Biochemist: A valine stands out among the charged side chains of one helix at this site on a YbaB/EbfC DNA-binding family protein from Micromonosporaceae. The binder is a nanobody, numbered sequentially rather than by an antibody scheme.

The target is: MAERARRIREAVTVASAELTSEDHAVTVVVGPGGAVRDLQFTSRAARYTGAELGALVVRTIREATGLLQRDLAETLAEITGRRDAAPFAPLPTPAQLRAELDRDAGTPR

The starting binder is: QVQLQESGGGLVQAGGSLRLSCTASGRISSNYVMGWFRQAPGKDREFVAAIRWGGGRTDNAGSVKGRFTISRDNAKNTVYLQMNSLKPEDTAVYYCAALRGSLTSSDLAYLYWGQGTQVTVSS

The predicted pose of the binder on its target:
Amino acid sequence: MAERARRIREAVTVASAELTSEDHAVTVVVGPGGAVRDLQFTSRAARYTGAELGALVVRTIREATGLLQRDLAETLAEITGRRDAAPFAPLPTPAQLRAELDRDAGTPR
Amino acid sequence: QVQLQESGGGLVQAGGSLRLSCTASGRISSNYVMGWFRQAPGKDREFVAAIRWGGGRTDNAGSVKGRFTISRDNAKNTVYLQMNSLKPEDTAVYYCAALRGSLTSSDLAYLYWGQGTQVTVSS
Repeated sequence: MAERARRIREAVTVASAELTSEDHAVTVVVGPGGAVRDLQFTSRAARYTGAELGALVVRTIREATGLLQRDLAETLAEITGRRDAAPFAPLPTPAQLRAELDRDAGTPR
Repeated sequence: QVQLQESGGGLVQAGGSLRLSCTASGRISSNYVMGWFRQAPGKDREFVAAIRWGGGRTDNAGSVKGRFTISRDNAKNTVYLQMNSLKPEDTAVYYCAALRGSLTSSDLAYLYWGQGTQVTVSS
């Protein structure tokens, strides 16, 4: 029972997504809530104006965050036994993640 | 959904080598981590090695560093554990595991598990 809560916490702890833009100019690593953990550029980034590069970075972050949301939602569904939960459901809010943890913690033994 | 199947376990003399394989069902995206854990009778499950599918970064437990090498074959959806200089202490059931996210030695983070393959190292 405490094991499921620990599995949820670990799943959130390791949750990340790494995405490289199609033109290979930008690679981002994001964590839960859209936290940007790393941002790397290649020499191909020099082909953009600052405004263009900024837009590319923002788009790449958004795409990486979407991937993370889908992966995390699927992982949480597996841990809680709700495999049929909509895999394209909206990003779990902090309240939703907390509710999952509270349900697990409230199922002792 | 990922299903994992280990193979390659067996009996080997101390100092010998063995290669374990783990084949995953379905397509493994670049965001997956695949790893090996082991468990000897009466002991806790122990991290051995892991590899990130995208980019191929690896991590090894200190107890096996220099003796075990994890690798992958993208075309076969397979991860390998090459075990050299085997010792009786390496005797255990070896499990393949997978998660989506960052490299970690914490078994609680791994979502998918194989059924295990026995490795026995005789002195």

How do they meet?

Structural biologist: The binder's CDR3 loop lies across that valine, target Val14, and reaches target Glu10, Asp71, Glu74 and Glu78. CDR1 and CDR2 meet the target strand at Ala17 and Glu18. Every structure and binding verdict here is computed, not measured. Each candidate is compared with the parent sequence, the best so far, and only an improvement is carried forward.

Biochemist: What does p.Asn31Ile do in CDR1?

Structural biologist: Predicted binding is greatly reduced. Asn31 hydrogen-bonds to target Asp71 and the Ser16 backbone, and rests against Ala17. An isoleucine side chain cannot form those bonds, which may be why no reliable pose emerges.

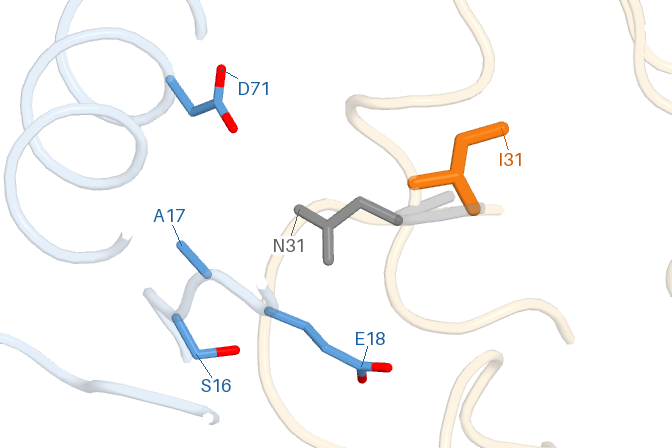
p.Asn31Ile near target Ser16, Ala17 and Asp71, with the old side chain gray, the new one orange and target residues blue. These views use one predicted model apiece and draw its polar contacts as dashes; the discussion ignores those that don't recur across predictions.

Biochemist: And p.Arg100Glu with p.Leu108Ile, in CDR3?

Structural biologist: That candidate underperforms badly in silico. Arg100 forms salt bridges with target Asp71 and Glu74, while Leu108 lies against target Arg6 and Glu10. Glutamate at 100 would plausibly be repelled, but the new pose is uncertain and neither substitution is isolated.

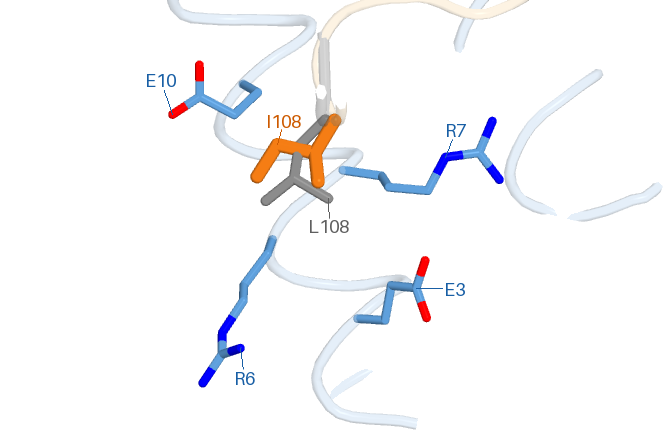
p.Leu108Ile overlaid on the parent pose, near target Arg6, Arg7 and Glu10.

Biochemist: What about p.Tyr112Leu, at the end of CDR3?

Structural biologist: Predicted binding is reduced. Tyr112 only grazes target Glu78, and the candidate cannot be placed reliably, so contacts explain little.

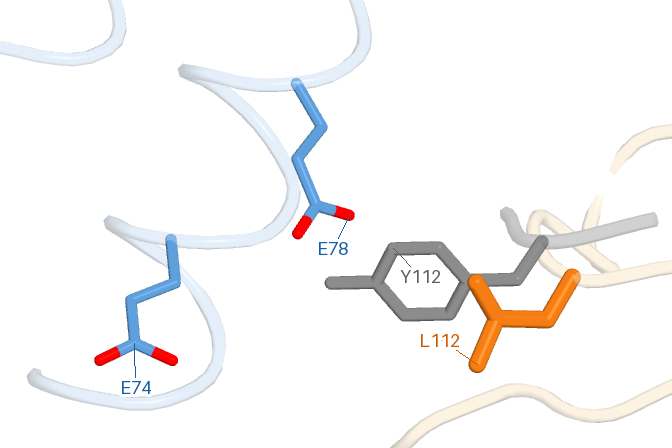
p.Tyr112Leu near target Glu74 and Glu78.

Biochemist: How do p.Gly101Asn and p.Ala109Pro fare together in CDR3?

Structural biologist: They underperform in silico. Gly101 skims target Val14 and Ser16, and Ala109 sits against Val14. The new contacts are uncertain, but either losing glycine or adding proline could restrict the loop's backbone.

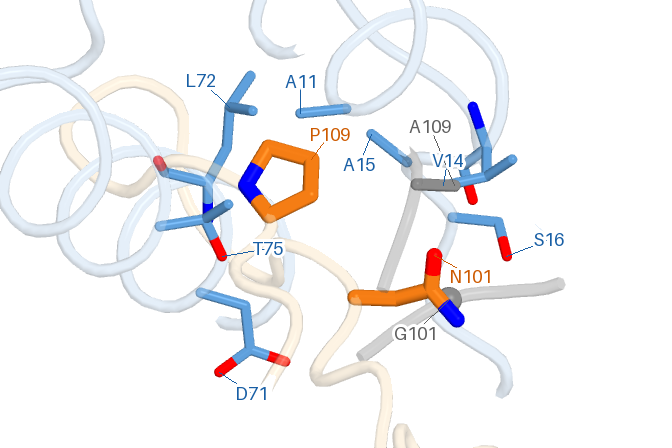
p.Gly101Asn and p.Ala109Pro overlaid on the parent pose, near target Val14 and Ser16.

Biochemist: And p.Tyr112Ile?

Structural biologist: Predicted binding is sharply reduced, with no dependable pose. Both aliphatic replacements lose, so tyrosine may support the loop in a way its faint contact with target Glu78 does not reveal.

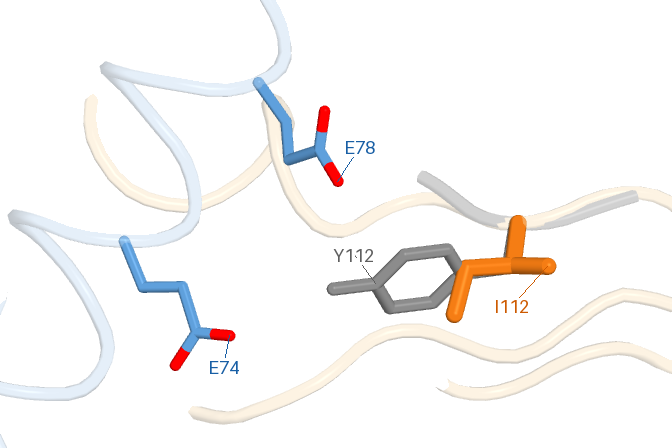
p.Tyr112Ile overlaid on the parent pose, near target Glu74 and Glu78.

Biochemist: What follows from p.Gly101Tyr with p.Ser102Leu?

Structural biologist: A large reduction in predicted binding. Ser102 hydrogen-bonds to target Ser16 and, backbone to backbone, to Val14. Leucine lacks serine's hydroxyl and tyrosine could crowd the loop, though the pose is unresolved and their effects are inseparable.

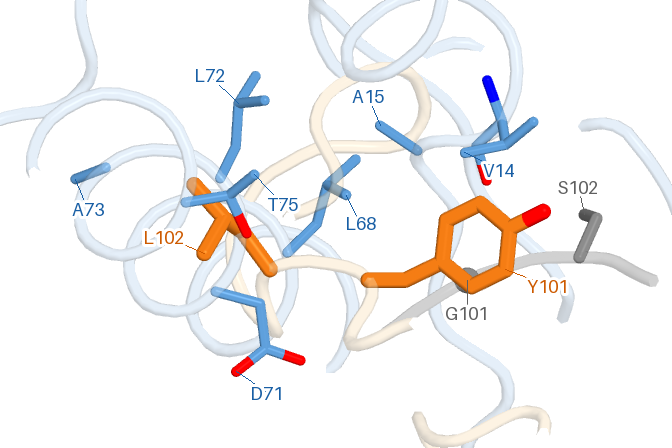
p.Gly101Tyr and p.Ser102Leu overlaid on the parent pose, near target Val14, Ala15 and Leu72.

Biochemist: And p.Gly101Leu alone?

Structural biologist: It underperforms in silico and has no trustworthy pose. Every candidate replacing this glycine loses, suggesting that the loop needs to stay small or flexible beside target Val14 and Ser16.

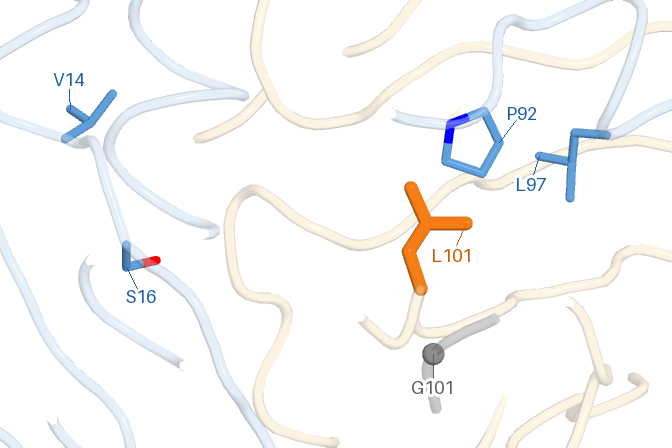
p.Gly101Leu with target Val14 and Ser16.

Biochemist: What about p.Ser106Lys with p.Leu111Ile, both in CDR3?

Structural biologist: Predicted binding is improved, and both enter the parent sequence. Ser106 hydrogen-bonds to target Glu10, whereas Lys106 lies against it, bringing a complementary charge. Ile111 keeps leucine's contacts with target Thr75 and Glu78 and adds Ile79, so its branching may suit that helix better. Either substitution could be responsible.

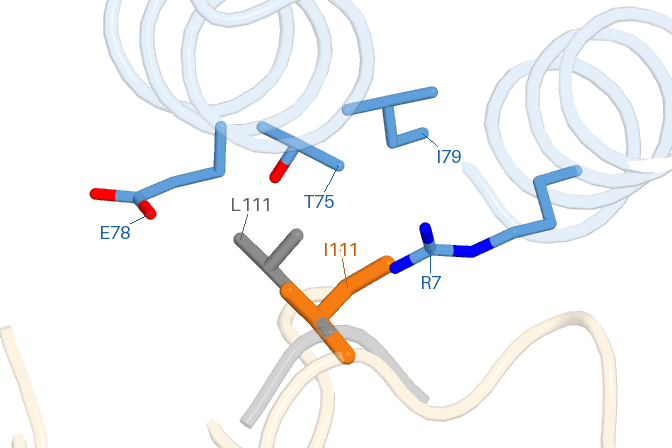
p.Leu111Ile near target Thr75, Glu78 and Ile79.

Biochemist: What does p.Ser102Glu do?

Structural biologist: Predicted binding is essentially unchanged, so serine stays. Glutamate keeps the backbone-to-backbone bond with target Val14 but gives up serine's other contacts with Val14 and Ser16. The pose shifts, and binder Asn31 loses its bond to target Ser16. Those bonds may be dispensable here.

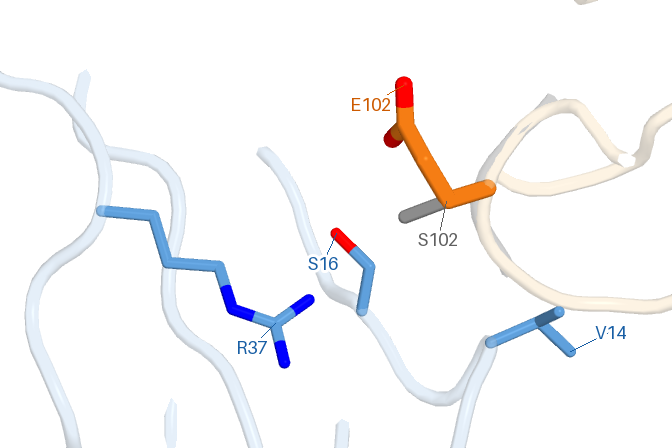
p.Ser102Glu near target Val14, Ser16 and Arg37.

Biochemist: And p.Arg100Phe?

Structural biologist: It outperforms in silico and becomes the parent sequence. Arginine lies against target Asp71 and forms a salt bridge with Glu74; phenylalanine instead nestles among target Ala15, Ser16, Leu68, Asp71 and Leu72. The binder shifts, losing Asn31's hydrogen bonds to target Ser16 and Asp71, and the bond from its Ser102 backbone to target Ser16. Covering that largely nonpolar patch with a ring seems to outweigh the polar losses.

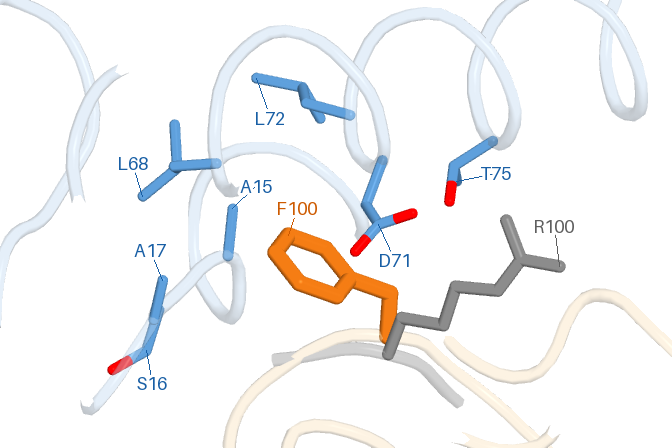
p.Arg100Phe near target Ala15, Ser16, Leu68, Asp71 and Leu72.

Biochemist: How does p.Ile111His fare?

Structural biologist: Predicted binding is greatly reduced. Ile111 fits against target Thr75, Glu78 and Ile79, while the histidine candidate finds no convincing placement. A flat, polar ring probably suits that surface less than a branched hydrocarbon.

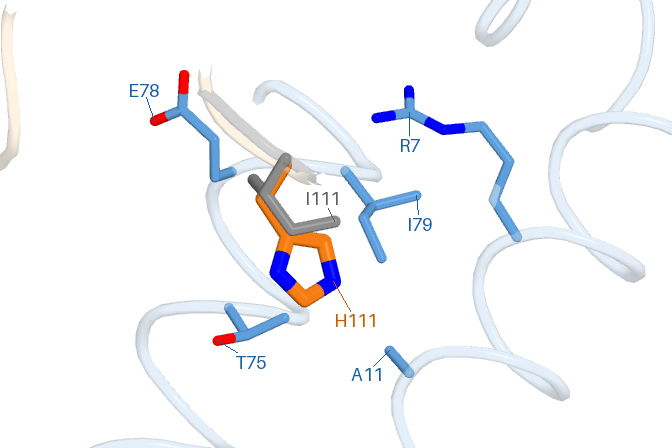
p.Ile111His overlaid on the parent pose, near target Thr75, Glu78 and Ile79.

Biochemist: What about p.Arg52Ser in CDR2?

Structural biologist: The candidate underperforms in silico. Arg52, initially salt-bridged to target Glu18, only brushes it in this parent sequence, and serine makes no lasting contact. Binder Arg27 gains a salt bridge with target Asp71, and binder Lys106 gains packing against target Glu10, so contacts alone do not explain the loss. Longer-range attraction to Glu18 might matter.

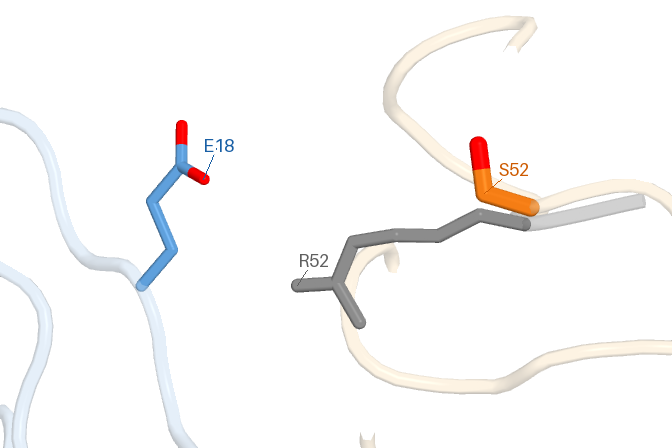
p.Arg52Ser near target Glu18.

Biochemist: And p.Lys106Trp?

Structural biologist: Predicted binding is strongly reduced. Lys106 now forms a salt bridge with target Glu10. Tryptophan removes the charge and adds bulk, either of which could account for the uncertain pose.

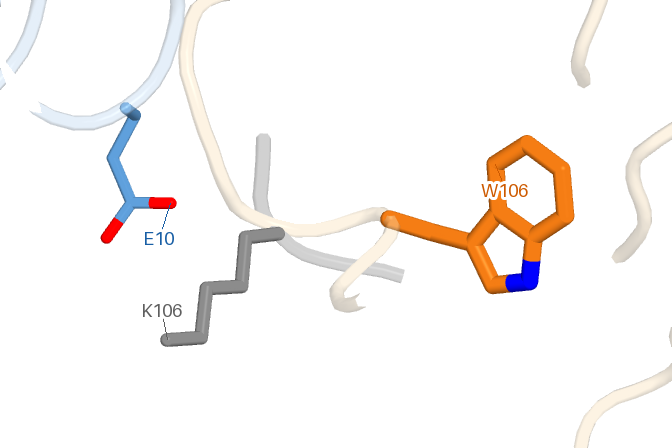
p.Lys106Trp overlaid on the parent pose, near target Glu10.

Biochemist: What happens with p.Tyr110Ser in CDR3?

Structural biologist: It underperforms by a wide margin in silico, without a settled pose. Tyr110's marginal contact with target Arg7 cannot explain that; perhaps the ring braces the loop.

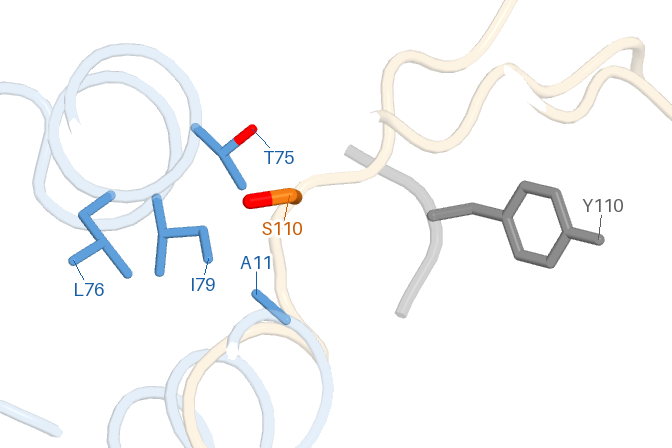
p.Tyr110Ser overlaid on the parent pose, with target Ala11, Thr75, Leu76 and Ile79.

Biochemist: And p.Leu108Trp?

Structural biologist: Predicted binding is much reduced. Leu108 rests against target Arg7 in this parent sequence. Tryptophan may be too large for that helix face, although its own contacts cannot be assigned.

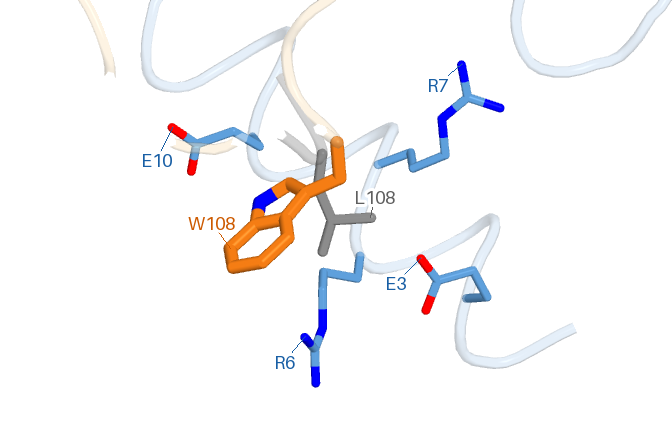
p.Leu108Trp near target Arg6, Arg7 and Glu10.

Biochemist: What about p.Leu99Glu, early in CDR3?

Structural biologist: That substitution underperforms severely in silico. Leu99 hardly reaches target Val14, and the new pose is unreliable, so contacts offer little explanation. A charge may be poorly tolerated at the loop's base.

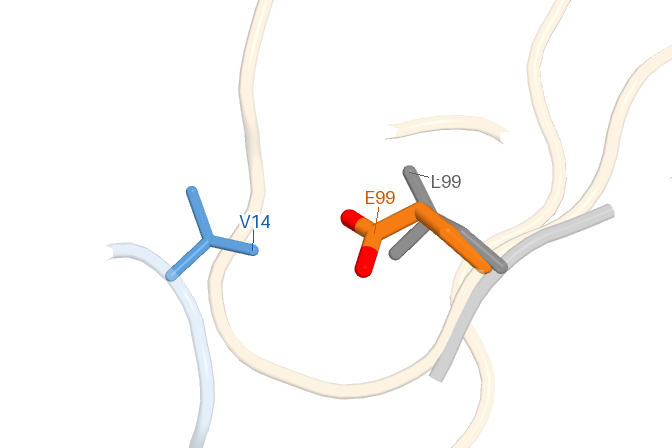
p.Leu99Glu near target Val14.

Biochemist: How does p.Ser102Glu fare with Phe100 present?

Structural biologist: Predicted binding is improved, and glutamate joins the parent sequence. Here Ser102 bonds only to target Val14. Glu102 keeps the backbone-to-backbone bond and also reaches target Ser16, lying against it and hydrogen-bonding to it. Since the same substitution is neutral alongside Arg100, the shift accompanying Phe100 probably puts the longer side chain to use.

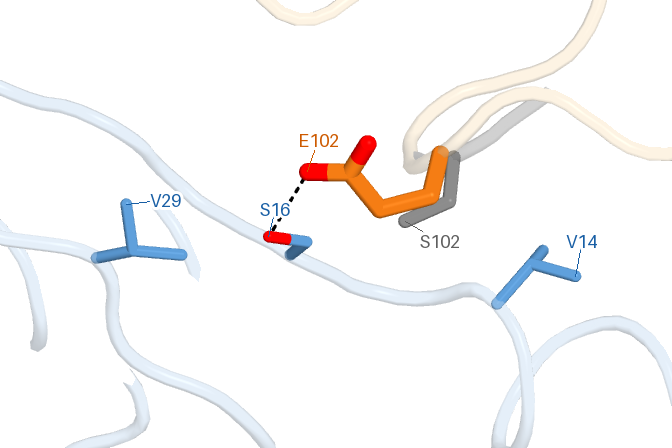
p.Ser102Glu near target Val14, Ser16 and Val29.

Biochemist: And p.Phe100Arg with p.Leu108Asp?

Structural biologist: Predicted binding is greatly reduced. Arg100 regains its salt bridge with target Glu74 but abandons Ala15, Ser16, Leu68 and Leu72, and binder Glu102 loses target Ser16. Asp108 stays against target Arg7 and Glu10 and forms a salt bridge with Arg6, while binder Arg52 regains one with target Glu18. Added charge pairs apparently cannot replace nonpolar packing, though the two substitutions are not separated here.

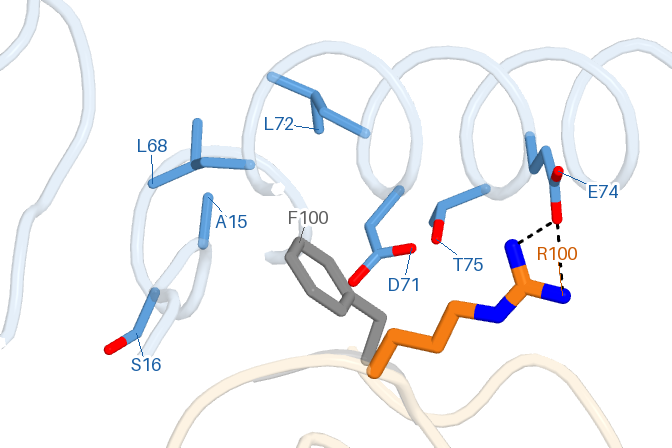
p.Phe100Arg near target Ala15, Leu68, Asp71, Leu72 and Glu74.

Biochemist: Which design is best overall?

Structural biologist: The one carrying p.Arg100Phe, p.Ser102Glu, p.Ser106Lys and p.Leu111Ile. It far outperforms the starting binder in silico, with moderate confidence in its predicted interface.

Its sequence is: QVQLQESGGGLVQAGGSLRLSCTASGRISSNYVMGWFRQAPGKDREFVAAIRWGGGRTDNAGSVKGRFTISRDNAKNTVYLQMNSLKPEDTAVYYCAALFGELTSKDLAYIYWGQGTQVTVSS

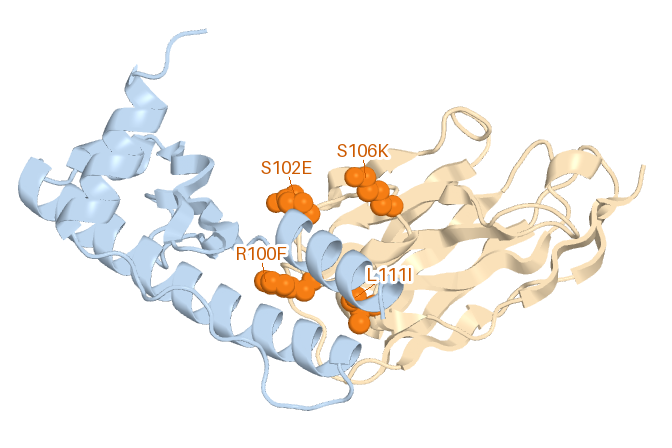
The whole final complex, with the target pale blue, the binder pale orange and side chains that differ from the start as orange spheres.

Biochemist: So what does this target want from a binder?

Structural biologist: Despite the site's many acids, the predictions favor a CDR3 that covers its nonpolar patches. They favor phenylalanine at binder position 100, against target Ala15, Leu68 and Leu72, and alongside it glutamate at 102, bonding to target Ser16 while its backbone pairs with Val14. They also favor, as a pair, lysine at 106 beside target Glu10 and a branched hydrophobic isoleucine at 111 reaching target Ile79.

Elsewhere in the binder, they favor keeping polar Asn31, positive Arg52, small Gly101 and aliphatic Leu108, along with Leu99, Tyr110 and Tyr112, which seem to matter more than their contacts suggest. They disfavor tryptophan at 106 or 108, histidine at 111, glutamate at 99, and trading hydrophobic contact for extra salt bridges.